A glutamine flanked by glycine and proline sits in a loop at the centre of the site on the target, an HNH nuclease domain-containing protein from Streptomyces. The binder is an antibody Fv that reaches this glutamine with both its heavy and light chains.

Target sequence: MPMGNAVSGVKKRRRRRPAGWLSRREYAVKRRCEEWGVPYETVSRAKVFNRDGWICQLCGQPIDRVIRFPKPLSKSLDHIVPLSHGPGTPGHVLSNCQAAHLGCNSSKGNRV

Starting design: VH: EVQLQQSGPELVQPGASVKISCKTSGYFTLKQYIHWVKQSHGKSLEWIGGINLGNGETSYKQSFKDKATLTVDKSSSTAYMELNSLTSEDSAVYYCATGGFRYWGQGTLVTVSA VL: DILLTQSPAILSVSPGERVSFSCRASQSIDDGQHWFQQRINGSPRLLIEYTSNLVSGIPSRFSGSGSGTDFTLTINSVESEDIADYYCQQSYNRPYTFGSGTKLEIK

All structures and outcomes here are computed predictions, not measurements. Numbering is sequential along each chain, and each mutant is made from and compared with the baseline, the best design so far.

## Mutant 1: light I29L/S91Y

Light S91 in CDR-L3 rests against target Q61, while light I29 has no steady target contact. The mutant is predicted to bind far more weakly. No reliable complex emerges, possibly because tyrosine is too large for the space beside target Q61, although the two replacements are not separated.

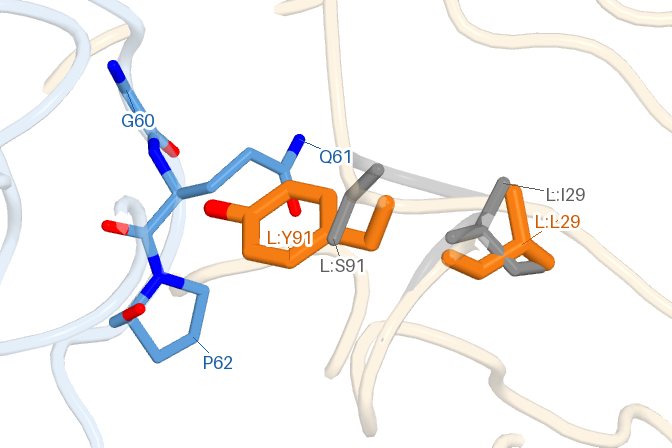
Light I29L/S91Y is laid onto the baseline pose near target G60, Q61 and P62, with old side chains gray, new ones orange and target residues blue. The close-ups each come from a single predicted structure, whose polar contacts are dashed; only those that persist from model to model count as bonds in the text.

## Mutant 2: heavy R102K, light Y50D

Heavy R102 in CDR-H3 touches target P62. Light Y50 in CDR-L2 lies against target P62, D64, I67 and L73, and hydrogen-bonds to target H101 and the P62 backbone. The pair is predicted to be severely damaging, leaving the binding mode uncertain. Aspartate probably cannot cover the ring's surface and may repel target D64.

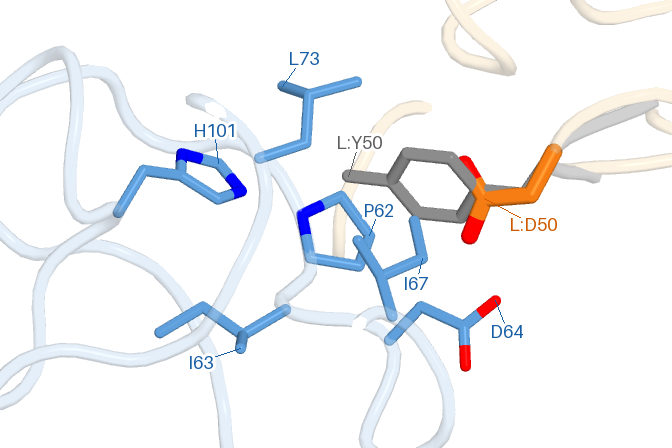
Light Y50D is overlaid on the baseline pose beside target P62, D64, I67, L73 and H101.

## Mutant 3: heavy H35T/R102Y

Heavy H35 in CDR-H1 hydrogen-bonds to target Q61 and the G60 backbone, and heavy R102 meets target P62. This is a much poorer predicted binder, with no dependable pose. Threonine may fall short of histidine's partners, or tyrosine may fit badly beside the proline.

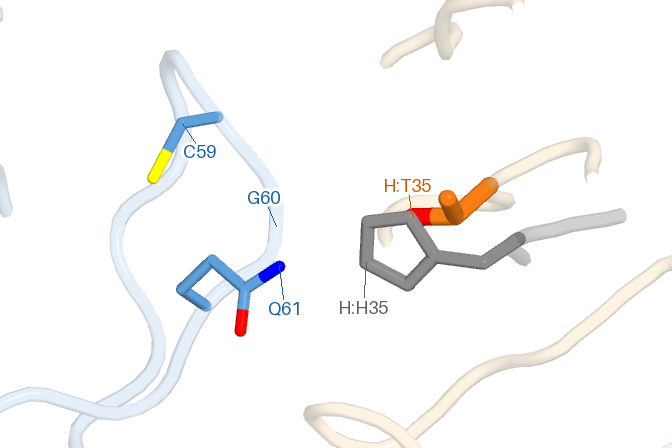
Heavy H35T is shown with target C59, G60 and Q61.

## Mutant 4: heavy G100K, light Y96K

Heavy G100 in CDR-H3 shares a backbone hydrogen bond with target G60. Light Y96 in CDR-L3 bonds to the target C59 backbone and touches Q61. The lysines are predicted to be very harmful. The complex is unresolved, plausibly because long, charged side chains crowd a closely fitted loop.

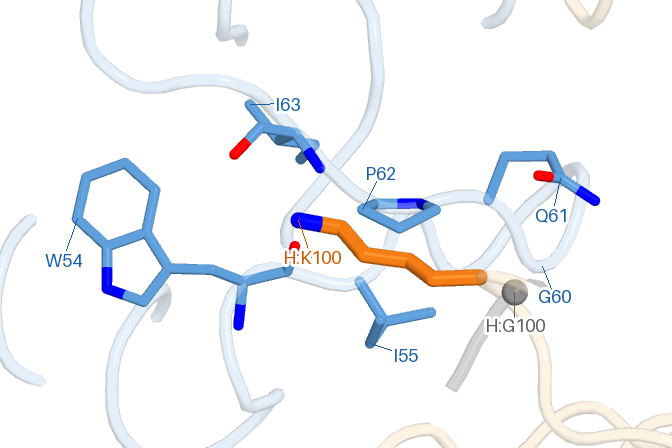
Heavy G100K is placed on the baseline pose near target I55, G60, Q61 and P62.

## Mutant 5: heavy Y27F, light N53K

Light N53 in CDR-L2 hydrogen-bonds to target D64; heavy Y27 makes no lasting target contact. The replacements are predicted to be tolerated, with essentially no change, and are not kept. Light K53 forms a salt bridge with target D64, perhaps exchanging one polar contact for another of similar worth.

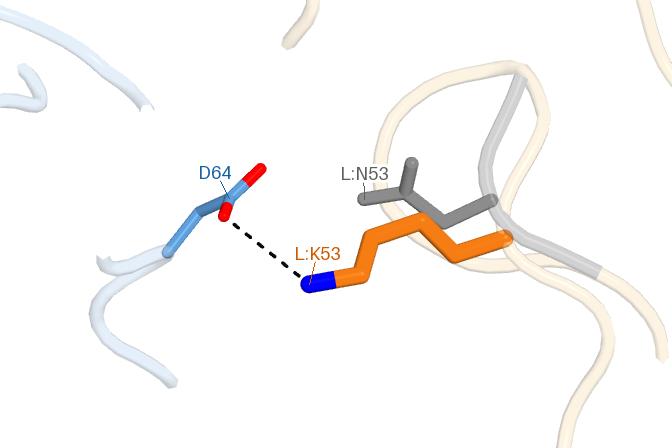
Light N53K is shown with target D64.

## Mutant 6: light D31E/G32L

In CDR-L1, light D31 forms a salt bridge with target K71, and light G32 grazes target L73. Predicted binding is far weaker, and no trustworthy pose remains. Glutamate preserves the charge, so leucine's added bulk is the likelier cause.

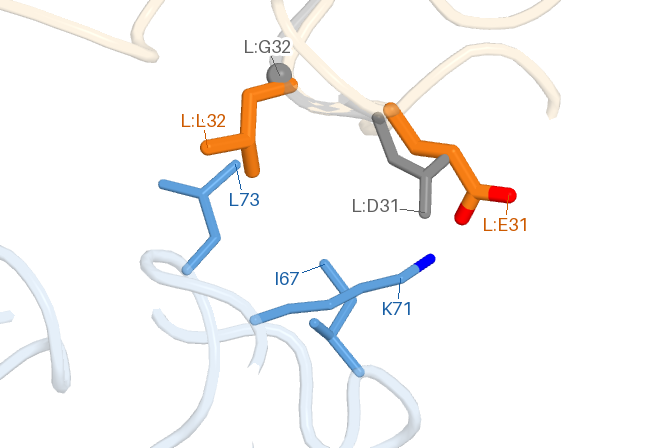
Light D31E/G32L is overlaid on the baseline pose beside target I67, K71 and L73.

## Mutant 7: heavy L30E/Y33F/G54K

Heavy Y33 in CDR-H1 rests on target C59 and G60, whereas heavy L30 and G54 lack steady target contacts. The mutant is predicted to bind more tightly and becomes the baseline.

Heavy F33 now lies against target I55, Q57 and G60, while heavy E30 stays clear. Heavy K54 in CDR-H2 and the unchanged Q32 gain hydrogen bonds to target Q57. Heavy N52 loses its bond to that residue's backbone, and heavy H35 its packing against target G60. Removing the hydroxyl may let the ring settle against the nonpolar isoleucine, but no single replacement can be credited.

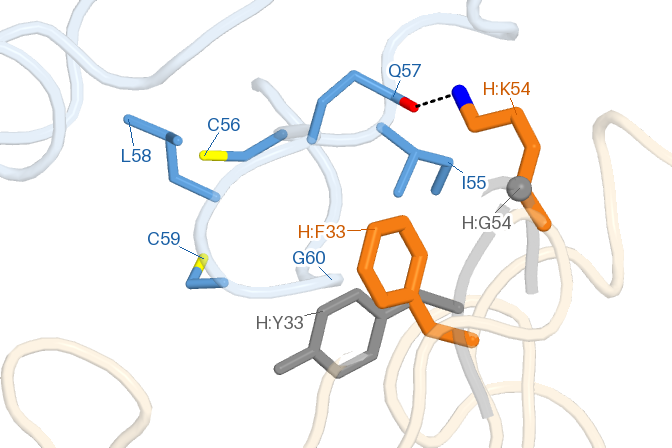
Heavy Y33F/G54K is shown with target I55 through G60.

## Mutant 8: heavy K54I, light R94K

Heavy K54 hydrogen-bonds to target Q57, and light R94 in CDR-L3 brushes target L58. The result is a poorer predicted binder. Heavy I54 loses contact, while light K94 meets target C59 and heavy E30 meets target I55. The lost hydrogen bond could contribute, but the contacts do not clearly explain the decline.

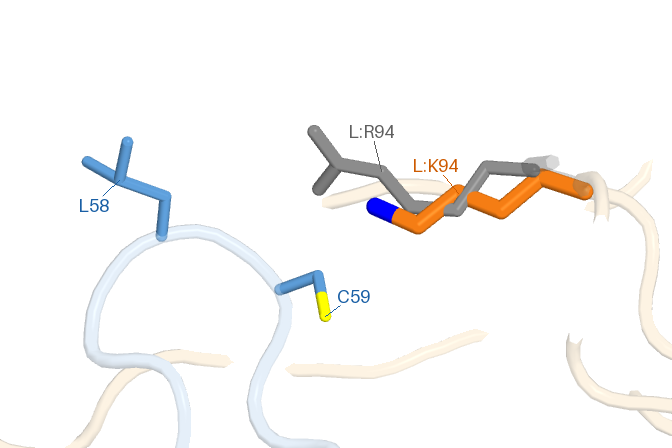
Light R94K is shown with target L58 and C59.

## Mutant 9: heavy F33W/R102Y, light S91N

Heavy F33 covers target I55, Q57 and G60, heavy R102 touches target P62, and light S91 adjoins target Q61. The combination is predicted to be highly damaging. No credible pose is found, suggesting that the loop cannot accommodate one or more of the bulkier side chains.

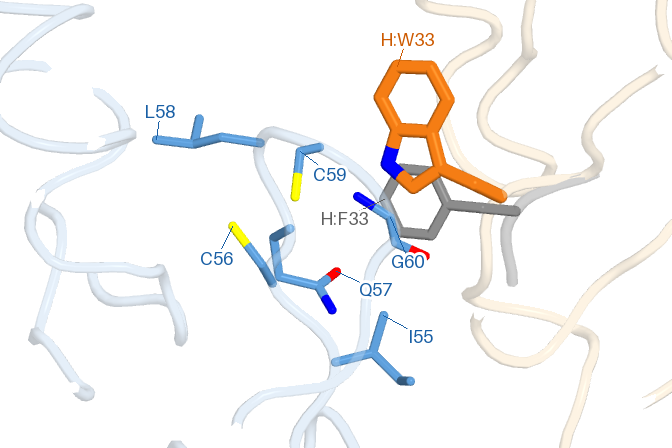
Heavy F33W is placed on the baseline pose beside target I55 through G60.

## Mutant 10: heavy H35N, light D31E

Heavy H35 hydrogen-bonds to target Q61, and light D31 pairs with target K71. Together the replacements are predicted to be advantageous, and both enter the baseline.

Light E31 keeps the salt bridge and adds packing against target I67 and K71, plausibly through its extra methylene. Heavy N35 only skims target Q61, light R94 gains a bond to the target C59 backbone, and heavy K54 loses its bond to target Q57. Either replacement may drive the gain, but the result points to light G32L as the problem in mutant 6.

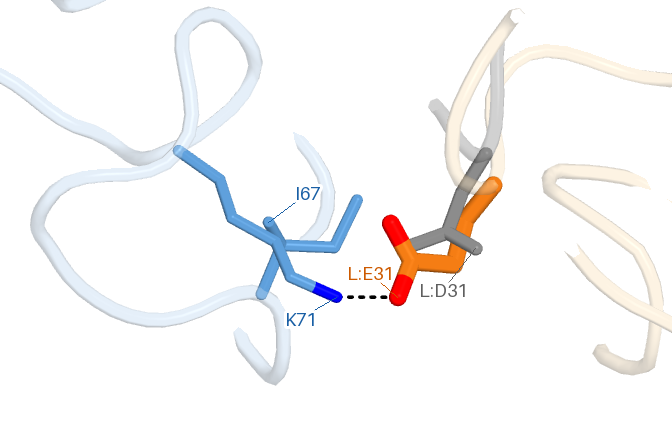
Light D31E is shown with target I67 and K71.

## Mutant 11: heavy F33E/N35Y

Heavy F33 contacts target I55, Q57 and G60, while heavy N35 scarcely reaches target Q61. This mutant is predicted to bind much more weakly and has no reliable pose. Glutamate probably suits the ring's partly nonpolar patch poorly, and tyrosine may crowd the loop.

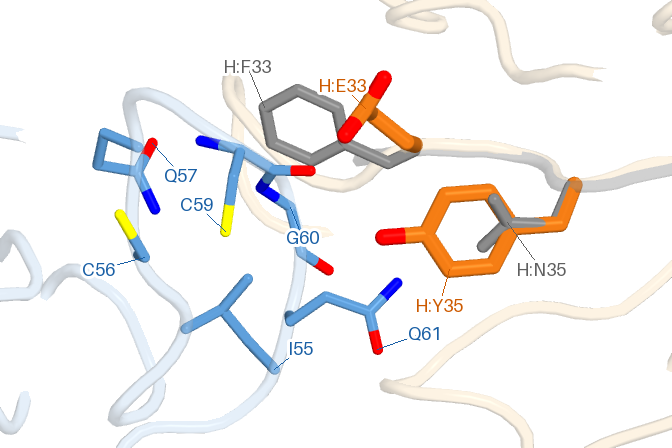
Heavy F33E/N35Y is overlaid on the baseline pose near target I55, Q57, G60 and Q61.

## Mutant 12: light Y92W/Y96S

Light Y92 in CDR-L3 leans on target P72 and L73, and light Y96 on target Q61. The pair is predicted to be very harmful. Light W92 retains both partners, but light S96 hardly reaches the glutamine. Among other shifts, heavy T29 gains contact with target R51, while light E31 and E49 lose packing against target I67 and P62, respectively. Losing the ring at light 96 is the likelier cause.

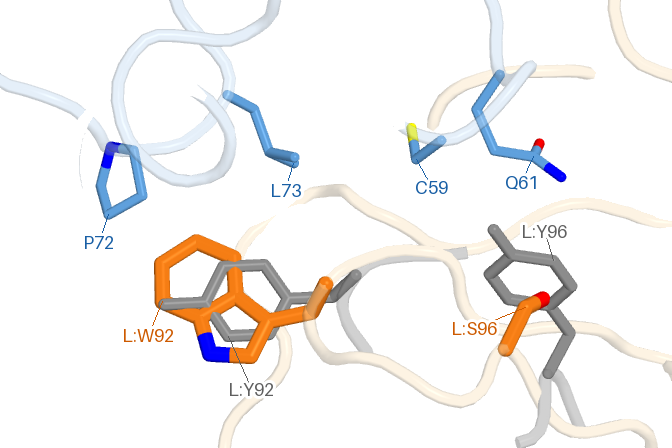
Light Y92W/Y96S is shown with target C59, Q61, P72 and L73.

## Mutant 13: light D30N/Y50G

Light D30 grazes target K71 and P72; light Y50 spans target P62, D64, I67, L73 and H101. A far poorer predicted binder results, with no convincing complex. Glycine removes the ring and its hydroxyl, which probably matters more than the lost peripheral charge.

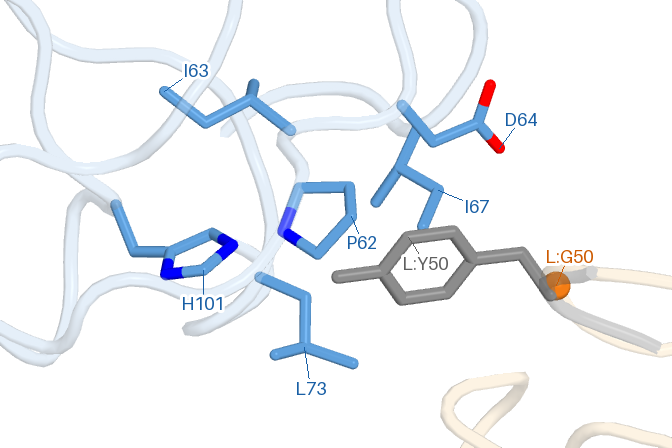
Light Y50G is placed on the baseline pose beside target P62, D64, I67, L73 and H101.

## Mutant 14: heavy F33L, light G32Y

Heavy F33 sits against target I55, Q57 and G60, and light G32 just reaches target L73. The replacements are predicted to be strongly damaging, and the pose becomes uncertain. Light 32 may again lack room for a side chain, though leucine could also substitute poorly for a flat ring.

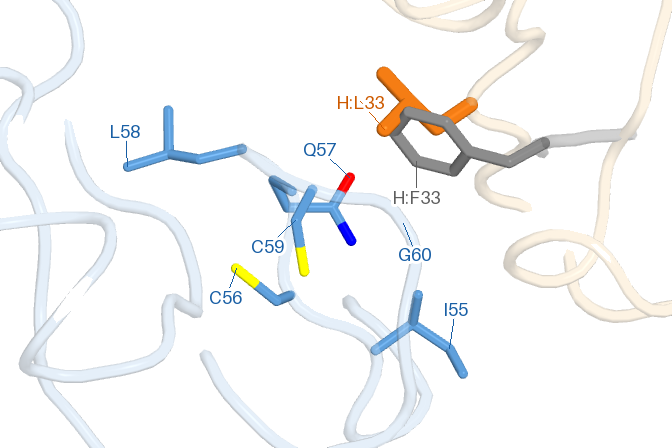
Heavy F33L is shown with target I55 through G60.

## Mutant 15: heavy G100R, light Y92E

Heavy G100 skims target G60, Q61 and P62, while light Y92 covers target P72 and L73. Binding is predicted to be much weaker, with no dependable pose. Arginine may obstruct the loop's close approach, and glutamate is a poor chemical match for two nonpolar residues.

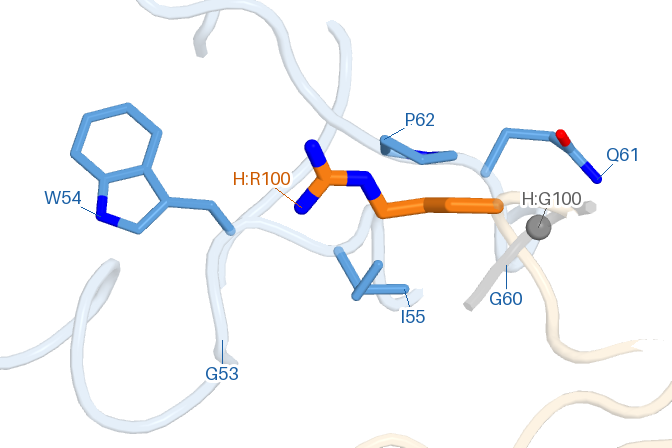
Heavy G100R is overlaid on the baseline pose near target I55, G60, Q61 and P62.

## Mutant 16: heavy N35Q/G100R, light E31Y

Heavy N35 and G100 both brush target Q61. Light E31 touches target I67 and pairs with K71. The set is predicted to be severely harmful, leaving the complex unresolved. Tyrosine cannot keep the salt bridge, and crowding at heavy 100 would fit every mutant altered there.

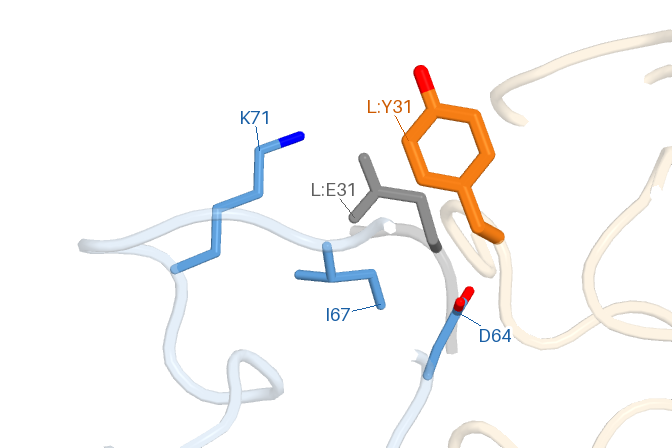
Light E31Y is shown with target D64, I67 and K71.

## Mutant 17: light G32E/Y96F

Light G32 lies at the edge of target L73, and light Y96 rests on target Q61. This is a much poorer predicted binder, without a credible pose. Phenylalanine keeps the ring, so crowding at light 32 is the simpler explanation, although the missing hydroxyl may matter.

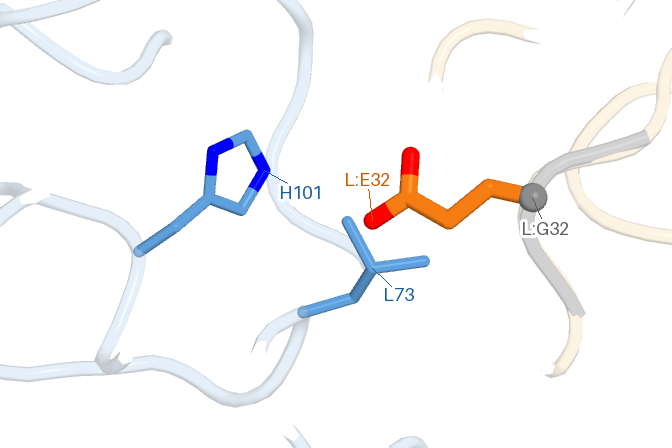
Light G32E is placed on the baseline pose beside target L73 and H101.

## Final design

Mutant 10 is the best overall and a far better predicted binder than the starting design. It carries heavy L30E/Y33F/H35N/G54K and light D31E, and its interface is modelled with confidence.

Final sequence: VH: EVQLQQSGPELVQPGASVKISCKTSGYFTEKQFINWVKQSHGKSLEWIGGINLKNGETSYKQSFKDKATLTVDKSSSTAYMELNSLTSEDSAVYYCATGGFRYWGQGTLVTVSA VL: DILLTQSPAILSVSPGERVSFSCRASQSIDEGQHWFQQRINGSPRLLIEYTSNLVSGIPSRFSGSGSGTDFTLTINSVESEDIADYYCQQSYNRPYTFGSGTKLEIK

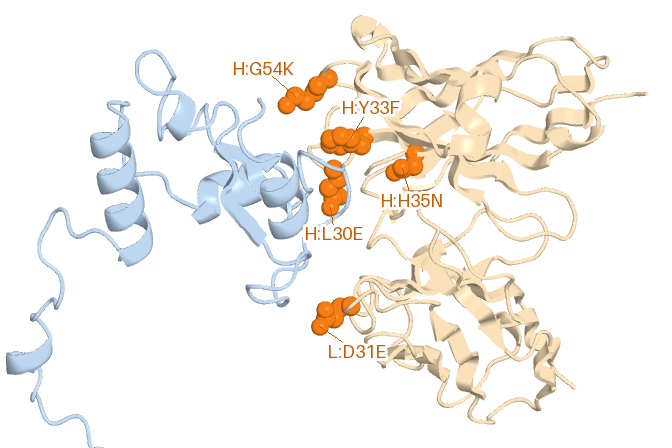
The final complex shows the target in pale blue, the binder in pale orange and side chains that differ from the start as orange spheres.

## What the predictions favor

The predictions favor aromatic side chains around the target's loops. Light Y50 makes the broadest contact, combining packing with hydrogen bonds to target P62 and H101. Heavy F101 and light Y96 flank target Q61, light Y92 covers target P72 and L73, and heavy F33 meets target I55, Q57 and G60.

Around these rings, they favor complementary polar groups: glutamate at light 31 for target K71, asparagine or lysine at light 53 for target D64, heavy Q32 for target Q57, and light R94 for the target C59 backbone. Heavy R102 and light E49 add packing against target P62.

Because every mutant combines replacements, preferences at single positions remain inferences. The pattern argues for keeping heavy G100, light G32 and light S91 small, and against exchanging the interface rings for small or charged side chains.